# Antibody variants against a helical face of a PadR domain

The antibody Fv covered a largely helical surface of an archaeal transcription regulator PadR N-terminal domain-containing protein. Most of the site lay along one helix, where charged side chains stood among small and aliphatic ones, with neighbouring helical segments at the edges. All structures and binding outcomes here were computed, and no measured affinity supports them.

Target sequence: MVAEHPLANGISVRAFRTGFLKLAILQLVGARPMHGYAIMKEIERLTTSGWRPSPGSIYPTLQELVDSGLLSSRPEGRKQVYEITPLGERVLADALEHTRRGIVSLQKLLDYRPE

Starting Fv: VH: EVQLVESGGGLVQPGGSLRLSCAASGFTFSSYIMNWVRQAPGKGLEWVGEITILANRYTTHYAESVKGRFTISRDDSKNSLYLQMNSLKTEDTAVYYCARFHLFGNSWLDDDEDYSPWGQGTTVTVSS VL: DIVMTQTPLSLSVTPGQPASISCKSSQSLSLKNVNFPLNWVLQKPGQSPQRLIYEISSRDSGVPDRFSGSGSGTDFTLKISRVEAEDVGVYYCMQMRGSPTFGQGTKLEIK

Predicted starting complex, target first:
Amino acid sequence: MVAEHPLANGISVRAFRTGFLKLAILQLVGARPMHGYAIMKEIERLTTSGWRPSPGSIYPTLQELVDSGLLSSRPEGRKQVYEITPLGERVLADALEHTRRGIVSLQKLLDYRPE
Amino acid sequence: EVQLVESGGGLVQPGGSLRLSCAASGFTFSSYIMNWVRQAPGKGLEWVGEITILANRYTTHYAESVKGRFTISRDDSKNSLYLQMNSLKTEDTAVYYCARFHLFGNSWLDDDEDYSPWGQGTTVTVSS
Amino acid sequence: DIVMTQTPLSLSVTPGQPASISCKSSQSLSLKNVNFPLNWVLQKPGQSPQRLIYEISSRDSGVPDRFSGSGSGTDFTLKISRVEAEDVGVYYCMQMRGSPTFGQGTKLEIK
Repeated sequence: MVAEHPLANGISVRAFRTGFLKLAILQLVGARPMHGYAIMKEIERLTTSGWRPSPGSIYPTLQELVDSGLLSSRPEGRKQVYEITPLGERVLADALEHTRRGIVSLQKLLDYRPE
Repeated sequence: EVQLVESGGGLVQPGGSLRLSCAASGFTFSSYIMNWVRQAPGKGLEWVGEITILANRYTTHYAESVKGRFTISRDDSKNSLYLQMNSLKTEDTAVYYCARFHLFGNSWLDDDEDYSPWGQGTTVTVSS
Repeated sequence: DIVMTQTPLSLSVTPGQPASISCKSSQSLSLKNVNFPLNWVLQKPGQSPQRLIYEISSRDSGVPDRFSGSGSGTDFTLKISRVEAEDVGVYYCMQMRGSPTFGQGTKLEIK
């Protein structure tokens, strides 16, 4: 792994992955209740690079979302099943709209041409 | 311009049914959770219910006062929101608004857009 | 449901004088690192409701700076530093931590 320059750290793939992980979890669980392993597999399928979040990254993130009231969890055998809450639904819809607008702005930035 | 326009209000007898429509324009309707809010004559605002987006499987949530009698639906291809009201009671008499609520401001864009529009309302009167 | 209680329910104010409206929620609108929005909605006579203040203290576009919102937890306040004639109407606080609910409304009139 390349050590992160402070500037590169703020605009690195890792910064995008952190934001993507929370959004992806909310969107996937919003479509149906899921357990953590299924969420990891689906994120891998959705990314062009085949990135799968580790258990060390995804489970703390899932717990944060539960603690914030955006997800609920229940045991199902030895697994935890996560389900989006009504509050989580509102946060997801808001975040998707913000992200779509952000993508348009980022695309304009990537396409910038000097005179 | 962002617009929400309700229609379908009218006079109906108790026990009857009525279907309200809300036509949306000027924004990407399919991206937003939509709400119905009502206001009885001389009274305050009362939330009726919401319908979520495709990402949330279009789930609906209702105020207790209307559960089992009212059904919210949407047609994203027509930019339209609907409220089916059944088993109407005199206490359902109100002006009905459709509304789009935002949870947080959008840090990516200017705040000069109306992020929480309300329609002009349509009147429902339930009377013998 | 989270119950929103407004006081007073009616205000009669001389133009140029301040006004203050209190809104209390039955449950805290703060959760861990998230302060959920408390909005203020104004319904002017004969008009549809319009959002005035969002996220507790942020003014919507075109709202004069004489309007200010504040508060946290369960206690929120809308202040008008100098009431003007165009400020008449009914003010509602609104929460979105749970299913949306409104306060009873505060009718502002000019003396």

Antibody residues carry H: or L: for the heavy or light chain and are numbered sequentially along each; target residues have no prefix. At the start, Arg90 formed a salt bridge with H:Glu50 and hydrogen-bonded to the CDR-L3 backbone. CDR-H2 covered Glu89, CDR-H3 ran along the helix past Asp94 and His98, and CDR-L1 reached Asp67 and Ser68. Each design was made from, and compared with, the best so far, called the baseline.

## Design 1: lysine for H:Arg57, phenylalanine for H:Trp108

I'd call lysine in place of H:Arg57, with phenylalanine in place of H:Trp108, a predicted loser for binding. The CDR-H2 arginine had rested on Ala31 and hydrogen-bonded to its backbone, while the CDR-H3 tryptophan covered Gly102 and Leu106. Though both edits were conservative, the variant had no reliable pose to explain the loss.

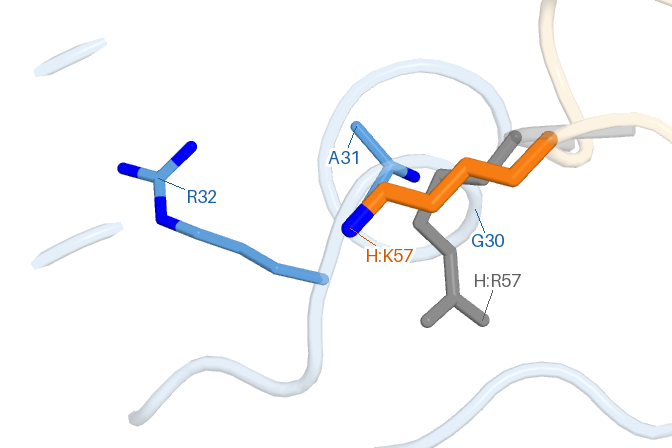
Lysine (orange) in place of H:Arg57 (gray), with target residues Gly30, Ala31 and Arg32 in blue. Each close-up shows one of several predicted models, with close polar atoms joined by dashes; the discussion ignores those that don't recur across predictions.

## Design 2: threonine for H:Asn106

Threonine in place of H:Asn106 left predicted binding essentially unchanged. The CDR-H3 asparagine had leaned on His98, which threonine only grazed. Elsewhere H:Leu103 picked up Leu87 and H:Leu109 reached Ser105, perhaps compensating. The edit was not kept.

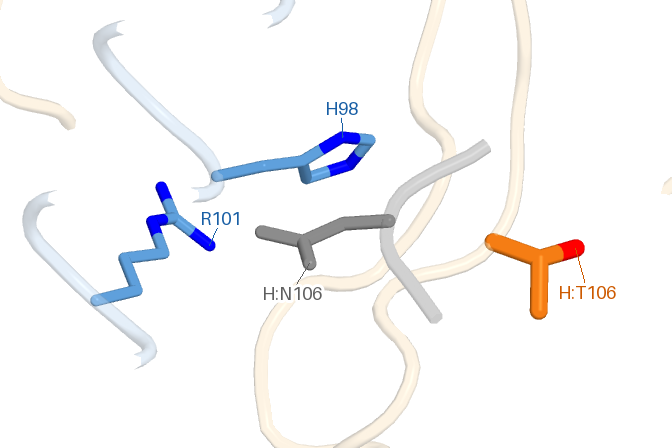
Threonine in place of H:Asn106, beside His98 and Arg101.

## Design 3: threonine for H:Tyr32, phenylalanine for H:Leu103

Here threonine in place of H:Tyr32 and phenylalanine in place of H:Leu103 lowered computed binding. The CDR-H1 tyrosine had hydrogen-bonded to Glu97 and Arg101, and the CDR-H3 leucine had fitted against Arg90, Val91 and Asp94. Threonine may have been too short or phenylalanine too bulky, but the modelled complex was too uncertain to tell.

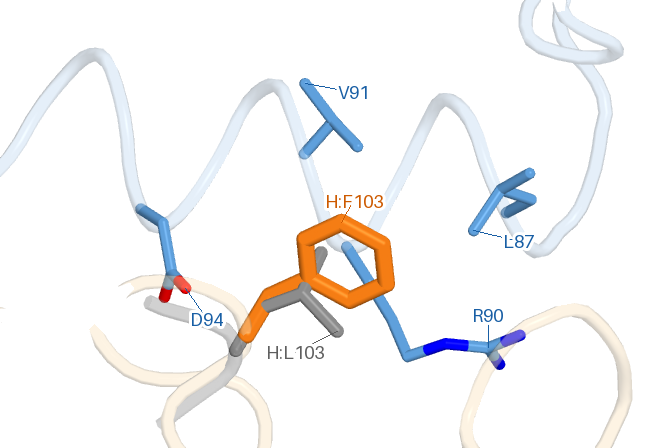
Phenylalanine in place of H:Leu103, with Leu87, Arg90, Val91 and Asp94.

## Design 4: tyrosine for H:Ile33, glutamate for H:Phe104

With tyrosine in place of H:Ile33 and glutamate in place of H:Phe104, predicted association was disfavored relative to the baseline. The CDR-H1 isoleucine had sat against Arg90 and Ala93, and the phenylalanine's backbone had hydrogen-bonded to Asp94 and His98. No trustworthy pose emerged, so crowding by tyrosine and repulsion between glutamate and Asp94 remained guesses.

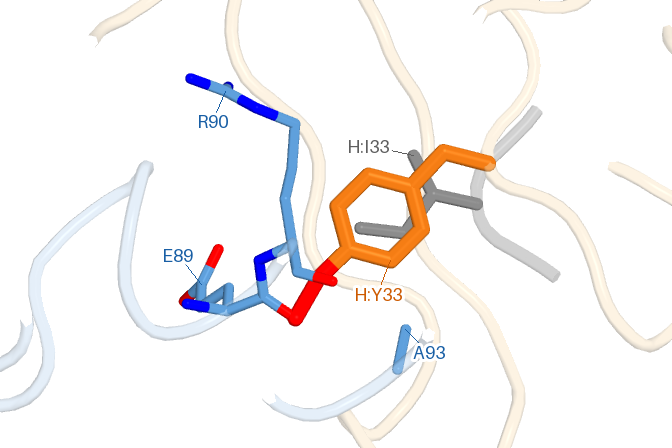
Tyrosine in place of H:Ile33, near Glu89, Arg90 and Ala93.

## Design 5: arginine for H:Asn56, serine for H:Leu109

The call for arginine in place of H:Asn56 and serine in place of H:Leu109 was that predicted binding went down. The asparagine had lain against Glu89 and the leucine against Arg101. Arginine might seem a natural partner for Glu89, but the variant could not be placed with confidence, and its effect was inseparable from losing the leucine's nonpolar surface.

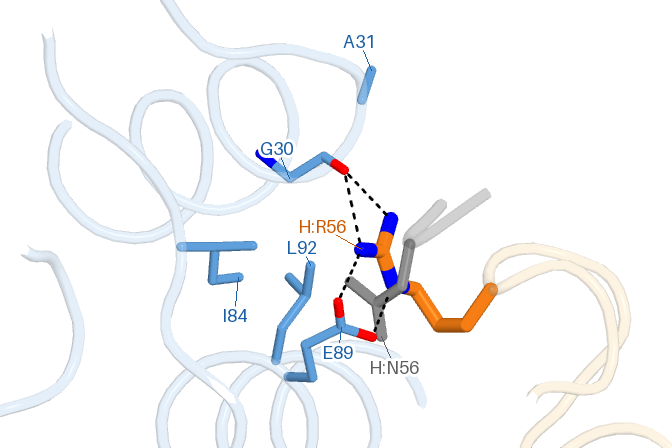
Arginine in place of H:Asn56, with Gly30, Ala31, Ile84, Glu89 and Leu92.

## Design 6: valine for H:Ile33, arginine for H:Thr52

I'd count valine in place of H:Ile33, with arginine in place of H:Thr52, as a loss for modelled binding. Valine trimmed the side chain that had met Arg90 and Ala93, while arginine greatly lengthened the one against Glu89. Either could have spoiled a close fit, though no dependable pose showed how.

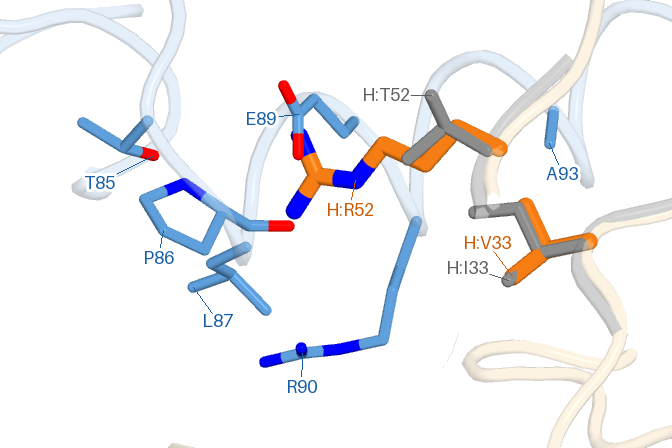
Arginine in place of H:Thr52 and valine in place of H:Ile33, laid onto the baseline's pose near Glu89, Arg90 and Ala93.

## Design 7: glycine for H:Arg57, asparagine for L:Gly98

Glycine in place of H:Arg57 and asparagine in place of L:Gly98 weakened predicted binding. The first removed the side chain touching Ala31. The second added one where the CDR-L3 backbone held Arg90, possibly disturbing a loop shape that glycine allowed. The new contacts could not be established, and the starting Fv remained the baseline.

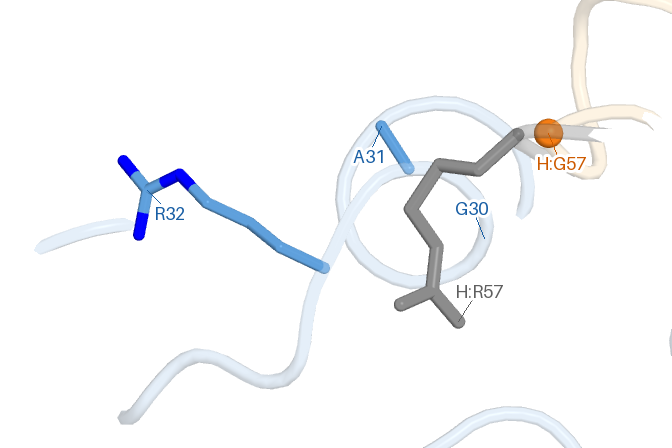
Glycine in place of H:Arg57, beside Gly30, Ala31 and Arg32.

## Design 8: glutamine for H:Arg57, threonine for L:Arg97

Here glutamine in place of H:Arg57 and threonine in place of L:Arg97 raised predicted binding. Glutamine stayed against Ala31 without the arginine's hydrogen bond. L:Thr97 only brushed Leu87 and Arg90, giving up that position's backbone bond to Arg90, while the H:Leu103 backbone gained one to Asp94. These contacts hardly explained the gain; shedding positive charge near the target's arginines may have helped. Both edits entered the baseline.

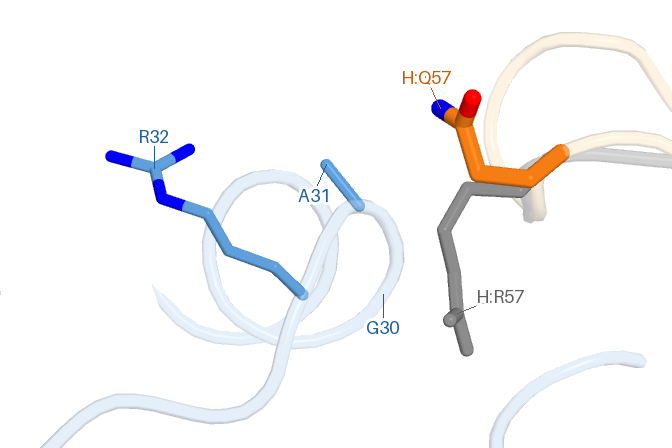
Glutamine in place of H:Arg57, beside Gly30, Ala31 and Arg32.

## Design 9: threonine for H:Gly105

For the binder carrying threonine in place of H:Gly105, computed association was on par with the baseline. Both residues merely skimmed His98, suggesting that this CDR-H3 position had room for a small side chain but little for it to grip. Glycine stayed.

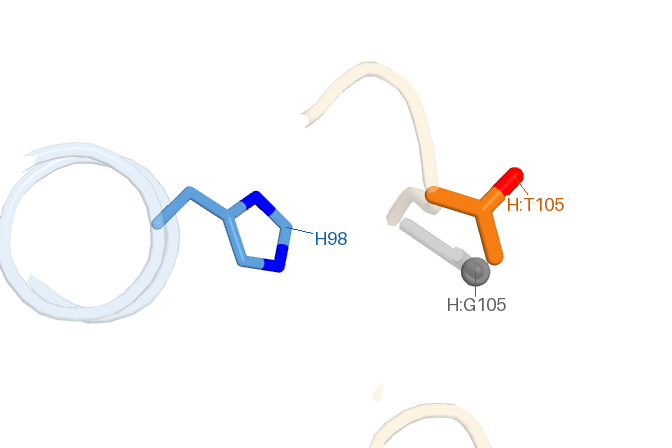
Threonine in place of H:Gly105, next to His98.

## Design 10: isoleucine for L:Pro100

For isoleucine in place of L:Pro100, the prediction was that binding went up. Both CDR-L3 residues lay against Arg90. L:Pro37 gained contact with Leu87, while H:Tyr32 lost its hydrogen bond to Glu97 and H:Trp108 left Gly102. Isoleucine may have suited the aliphatic stem of Arg90 better, or freed the loop from proline's constraint. The edit was carried forward.

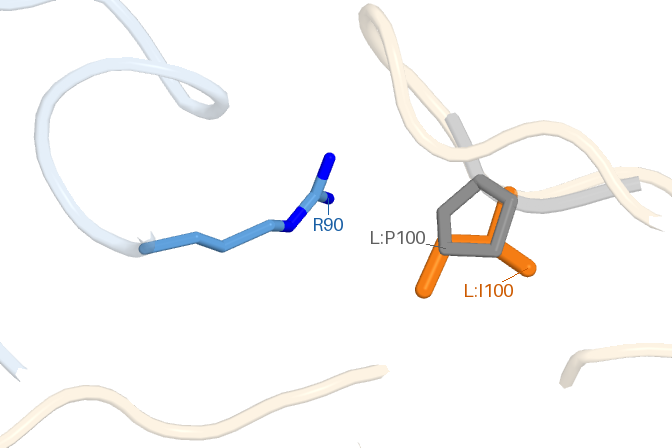
Isoleucine in place of L:Pro100, next to Arg90.

## Design 11: glycine for H:Glu50, leucine for H:Ala55

I'd call glycine in place of H:Glu50, with leucine in place of H:Ala55, a loser for predicted binding. Glycine relieved a close approach of like charges at Glu89 but gave up the Arg90 salt bridge. Leucine pressed on Gln27 and Leu92, which alanine had scarcely reached. H:Asn56 traded Glu89 for a hydrogen bond to the Gly30 backbone, H:Ile53 left Ala93, and H:Ser31 lost its bond to Glu97. The missing salt bridge, a displaced CDR-H2, or both could have been responsible.

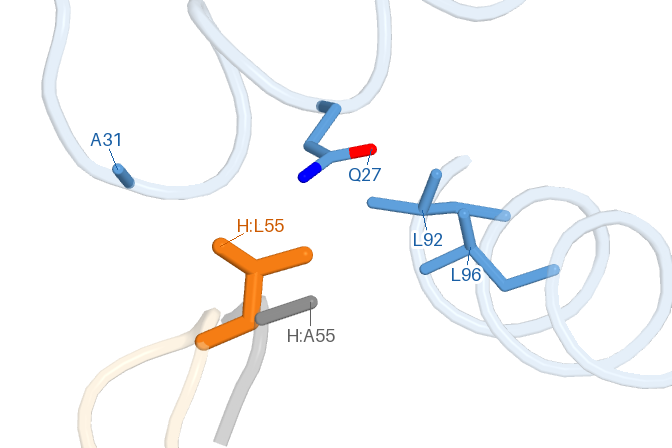
Leucine in place of H:Ala55, with Gln27, Ala31, Leu92 and Leu96.

## Design 12: leucine for H:Phe104

Leucine in place of H:Phe104 left modelled binding about where it was. The phenylalanine had rested on Asp94, whereas leucine settled against His98, and L:Pro37 came away from Leu87. One nonpolar side chain apparently served about as well as the other, and phenylalanine was retained.

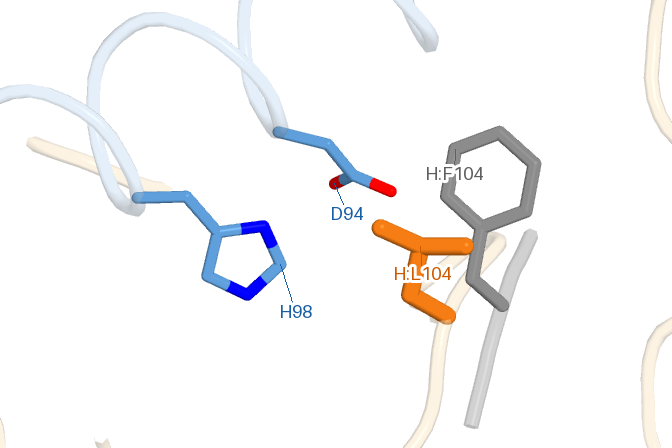
Leucine in place of H:Phe104, near Asp94 and His98.

## Design 13: phenylalanine for H:Tyr32, asparagine for L:Ile100

Here phenylalanine in place of H:Tyr32 and asparagine in place of L:Ile100 lowered expected binding. The aromatic ring still met Glu97, asparagine exchanged packing against Arg90 for a hydrogen bond, and H:Trp108 regained Gly102. A buried amide must shed its water, so the new bond may not have repaid the lost nonpolar contact, although the missing tyrosine hydroxyl could also have mattered.

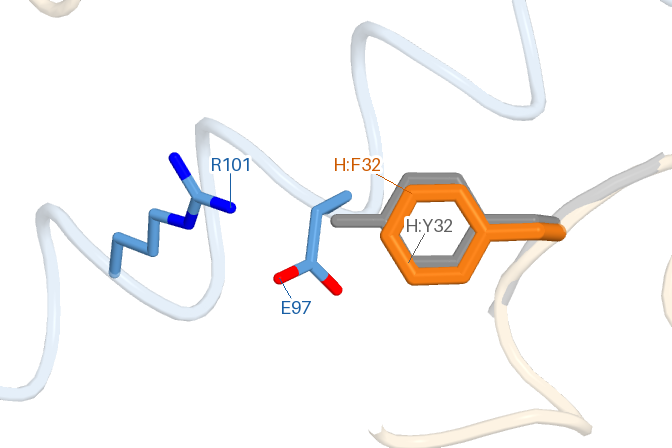
Phenylalanine in place of H:Tyr32, beside Glu97 and Arg101.

## Design 14: methionine for H:Glu113, isoleucine for L:Leu31

With methionine in place of H:Glu113 and isoleucine in place of L:Leu31, predicted association roughly matched the baseline. Neither residue at the CDR-H3 position held a consistent target contact. In CDR-L1, isoleucine sat against Ser68, which leucine had only grazed, but this peripheral contact brought no evident benefit. Neither edit was kept.

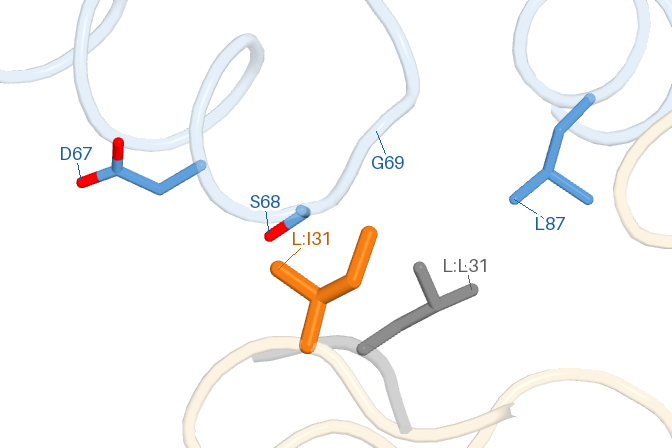
Isoleucine in place of L:Leu31, with Asp67, Ser68, Gly69 and Leu87.

## Design 15: arginine for H:Ala55 and for L:Thr97

The call for arginine in place of both H:Ala55 and L:Thr97 was that computed binding fell steeply. H:Arg55 pressed against Gln27 and Leu96, where alanine had made only glancing contact. As in design 11, H:Asn56 left Glu89 for the Gly30 backbone, suggesting that bulk at H:55 displaced its neighbour. L:Arg97, like threonine, just brushed Leu87 and Arg90, and H:Trp108 gained Gly102 and Ser105. The added positive charge may also have been costly.

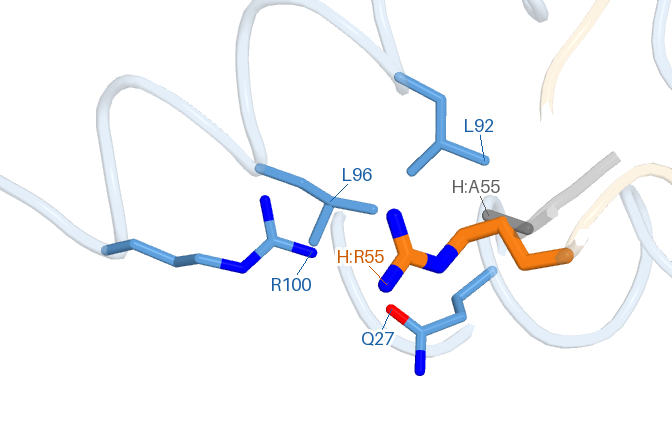
Arginine in place of H:Ala55, with Gln27, Leu92, Leu96 and Arg100.

## Design 16: leucine for H:Asn56, valine for H:Leu103

I'd call leucine in place of H:Asn56, with valine in place of H:Leu103, a predicted winner for binding. H:Leu56 kept the Glu89 contact and extended to Gly30 and Leu92. Valine let go of Leu87 but retained Arg90, Val91 and the backbone hydrogen bond to Asp94. Broader nonpolar packing at H:56 was a plausible cause, though neither edit was tried alone. Both joined the baseline.

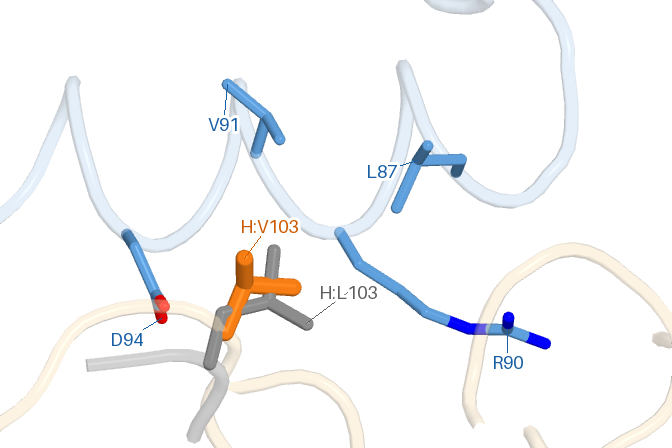
Valine in place of H:Leu103, with Leu87, Arg90, Val91 and Asp94.

## Design 17: arginine for H:Leu56, serine for H:His102

Arginine in place of H:Leu56 and serine in place of H:His102 greatly weakened predicted binding. Arginine kept the leucine's contacts and added hydrogen bonds to Gln27 and the Gly30 backbone. Serine, in CDR-H3, preserved the histidine's hydrogen bond to Asp94 but not its packing. H:Glu50 and H:Thr52 drew away from Glu89, and H:Ile53 from Ala93, while H:Ser31 gained packing against Glu97 and L:Lys32 a backbone bond with Asp67. The arginine may have levered CDR-H2 off the helix, or serine may have left a gap over Asp94.

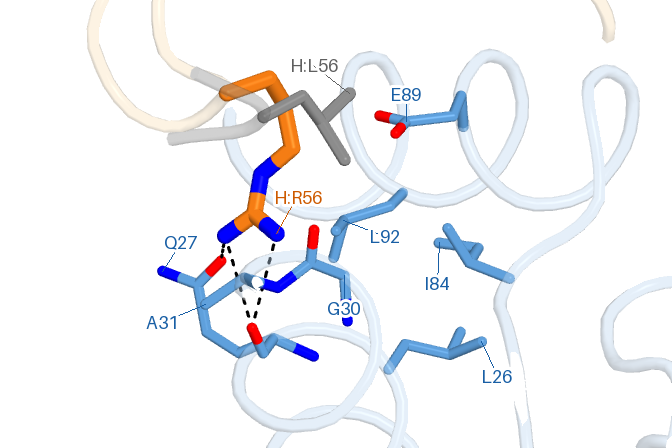
Arginine in place of H:Leu56, with Gln27, Gly30, Glu89 and Leu92 among its neighbours.

## The overall best design

Design 16 ranked highest, with predicted binding far better than the start. It carried leucine in place of H:Asn56, glutamine in place of H:Arg57, valine in place of H:Leu103, threonine in place of L:Arg97 and isoleucine in place of L:Pro100.

Final Fv: VH: EVQLVESGGGLVQPGGSLRLSCAASGFTFSSYIMNWVRQAPGKGLEWVGEITILALQYTTHYAESVKGRFTISRDDSKNSLYLQMNSLKTEDTAVYYCARFHVFGNSWLDDDEDYSPWGQGTTVTVSS VL: DIVMTQTPLSLSVTPGQPASISCKSSQSLSLKNVNFPLNWVLQKPGQSPQRLIYEISSRDSGVPDRFSGSGSGTDFTLKISRVEAEDVGVYYCMQMTGSITFGQGTKLEIK

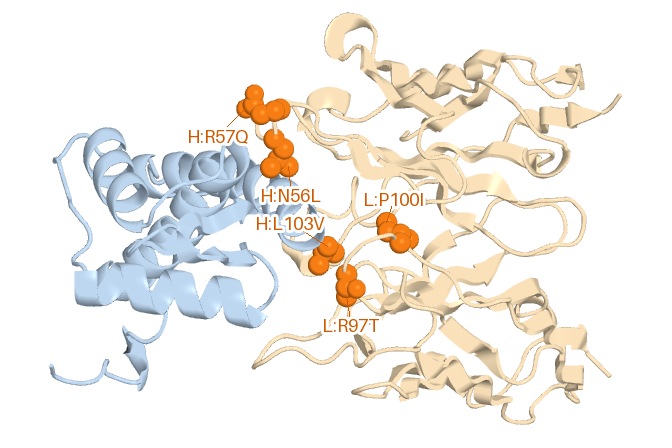
The whole final complex, with the target pale blue, the binder pale orange and side chains that differ from the start as orange spheres.

## What this target wants from a binder

The predictions favored a close fit along the helix from Pro86 to Arg101. In the best design, Arg90 was held by an acid at H:50, the backbone of L:Met96 and L:Gly98, and branched aliphatic side chains at H:33, H:103 and L:100. Asp94 engaged H:His102 and the CDR-H3 backbone, while Glu89 met H:Thr52 and the framework residue H:His61. Farther along, H:Ser31 and H:Tyr32 covered Glu97, and Arg101 formed salt bridges with H:Asp110 and H:Glu113, though the latter had seemed dispensable earlier.

Near Gly30, Ala31 and Leu92, the favored CDR-H2 combination was small at H:55, nonpolar at H:56 and uncharged at H:57. The modest edits at H:104 to H:106 and L:31 made little predicted difference.

The predictions disfavored designs that enlarged H:55, replaced H:Ile33 or H:Tyr32, removed H:Glu50, made L:100 polar, or introduced arginine at H:52, H:55 or H:56, despite the nearby Glu89. Each warning came from paired edits, so the blame remained an inference. Overall, snug nonpolar packing around the existing polar contacts was a better guide to predicted binding than added hydrogen bonds.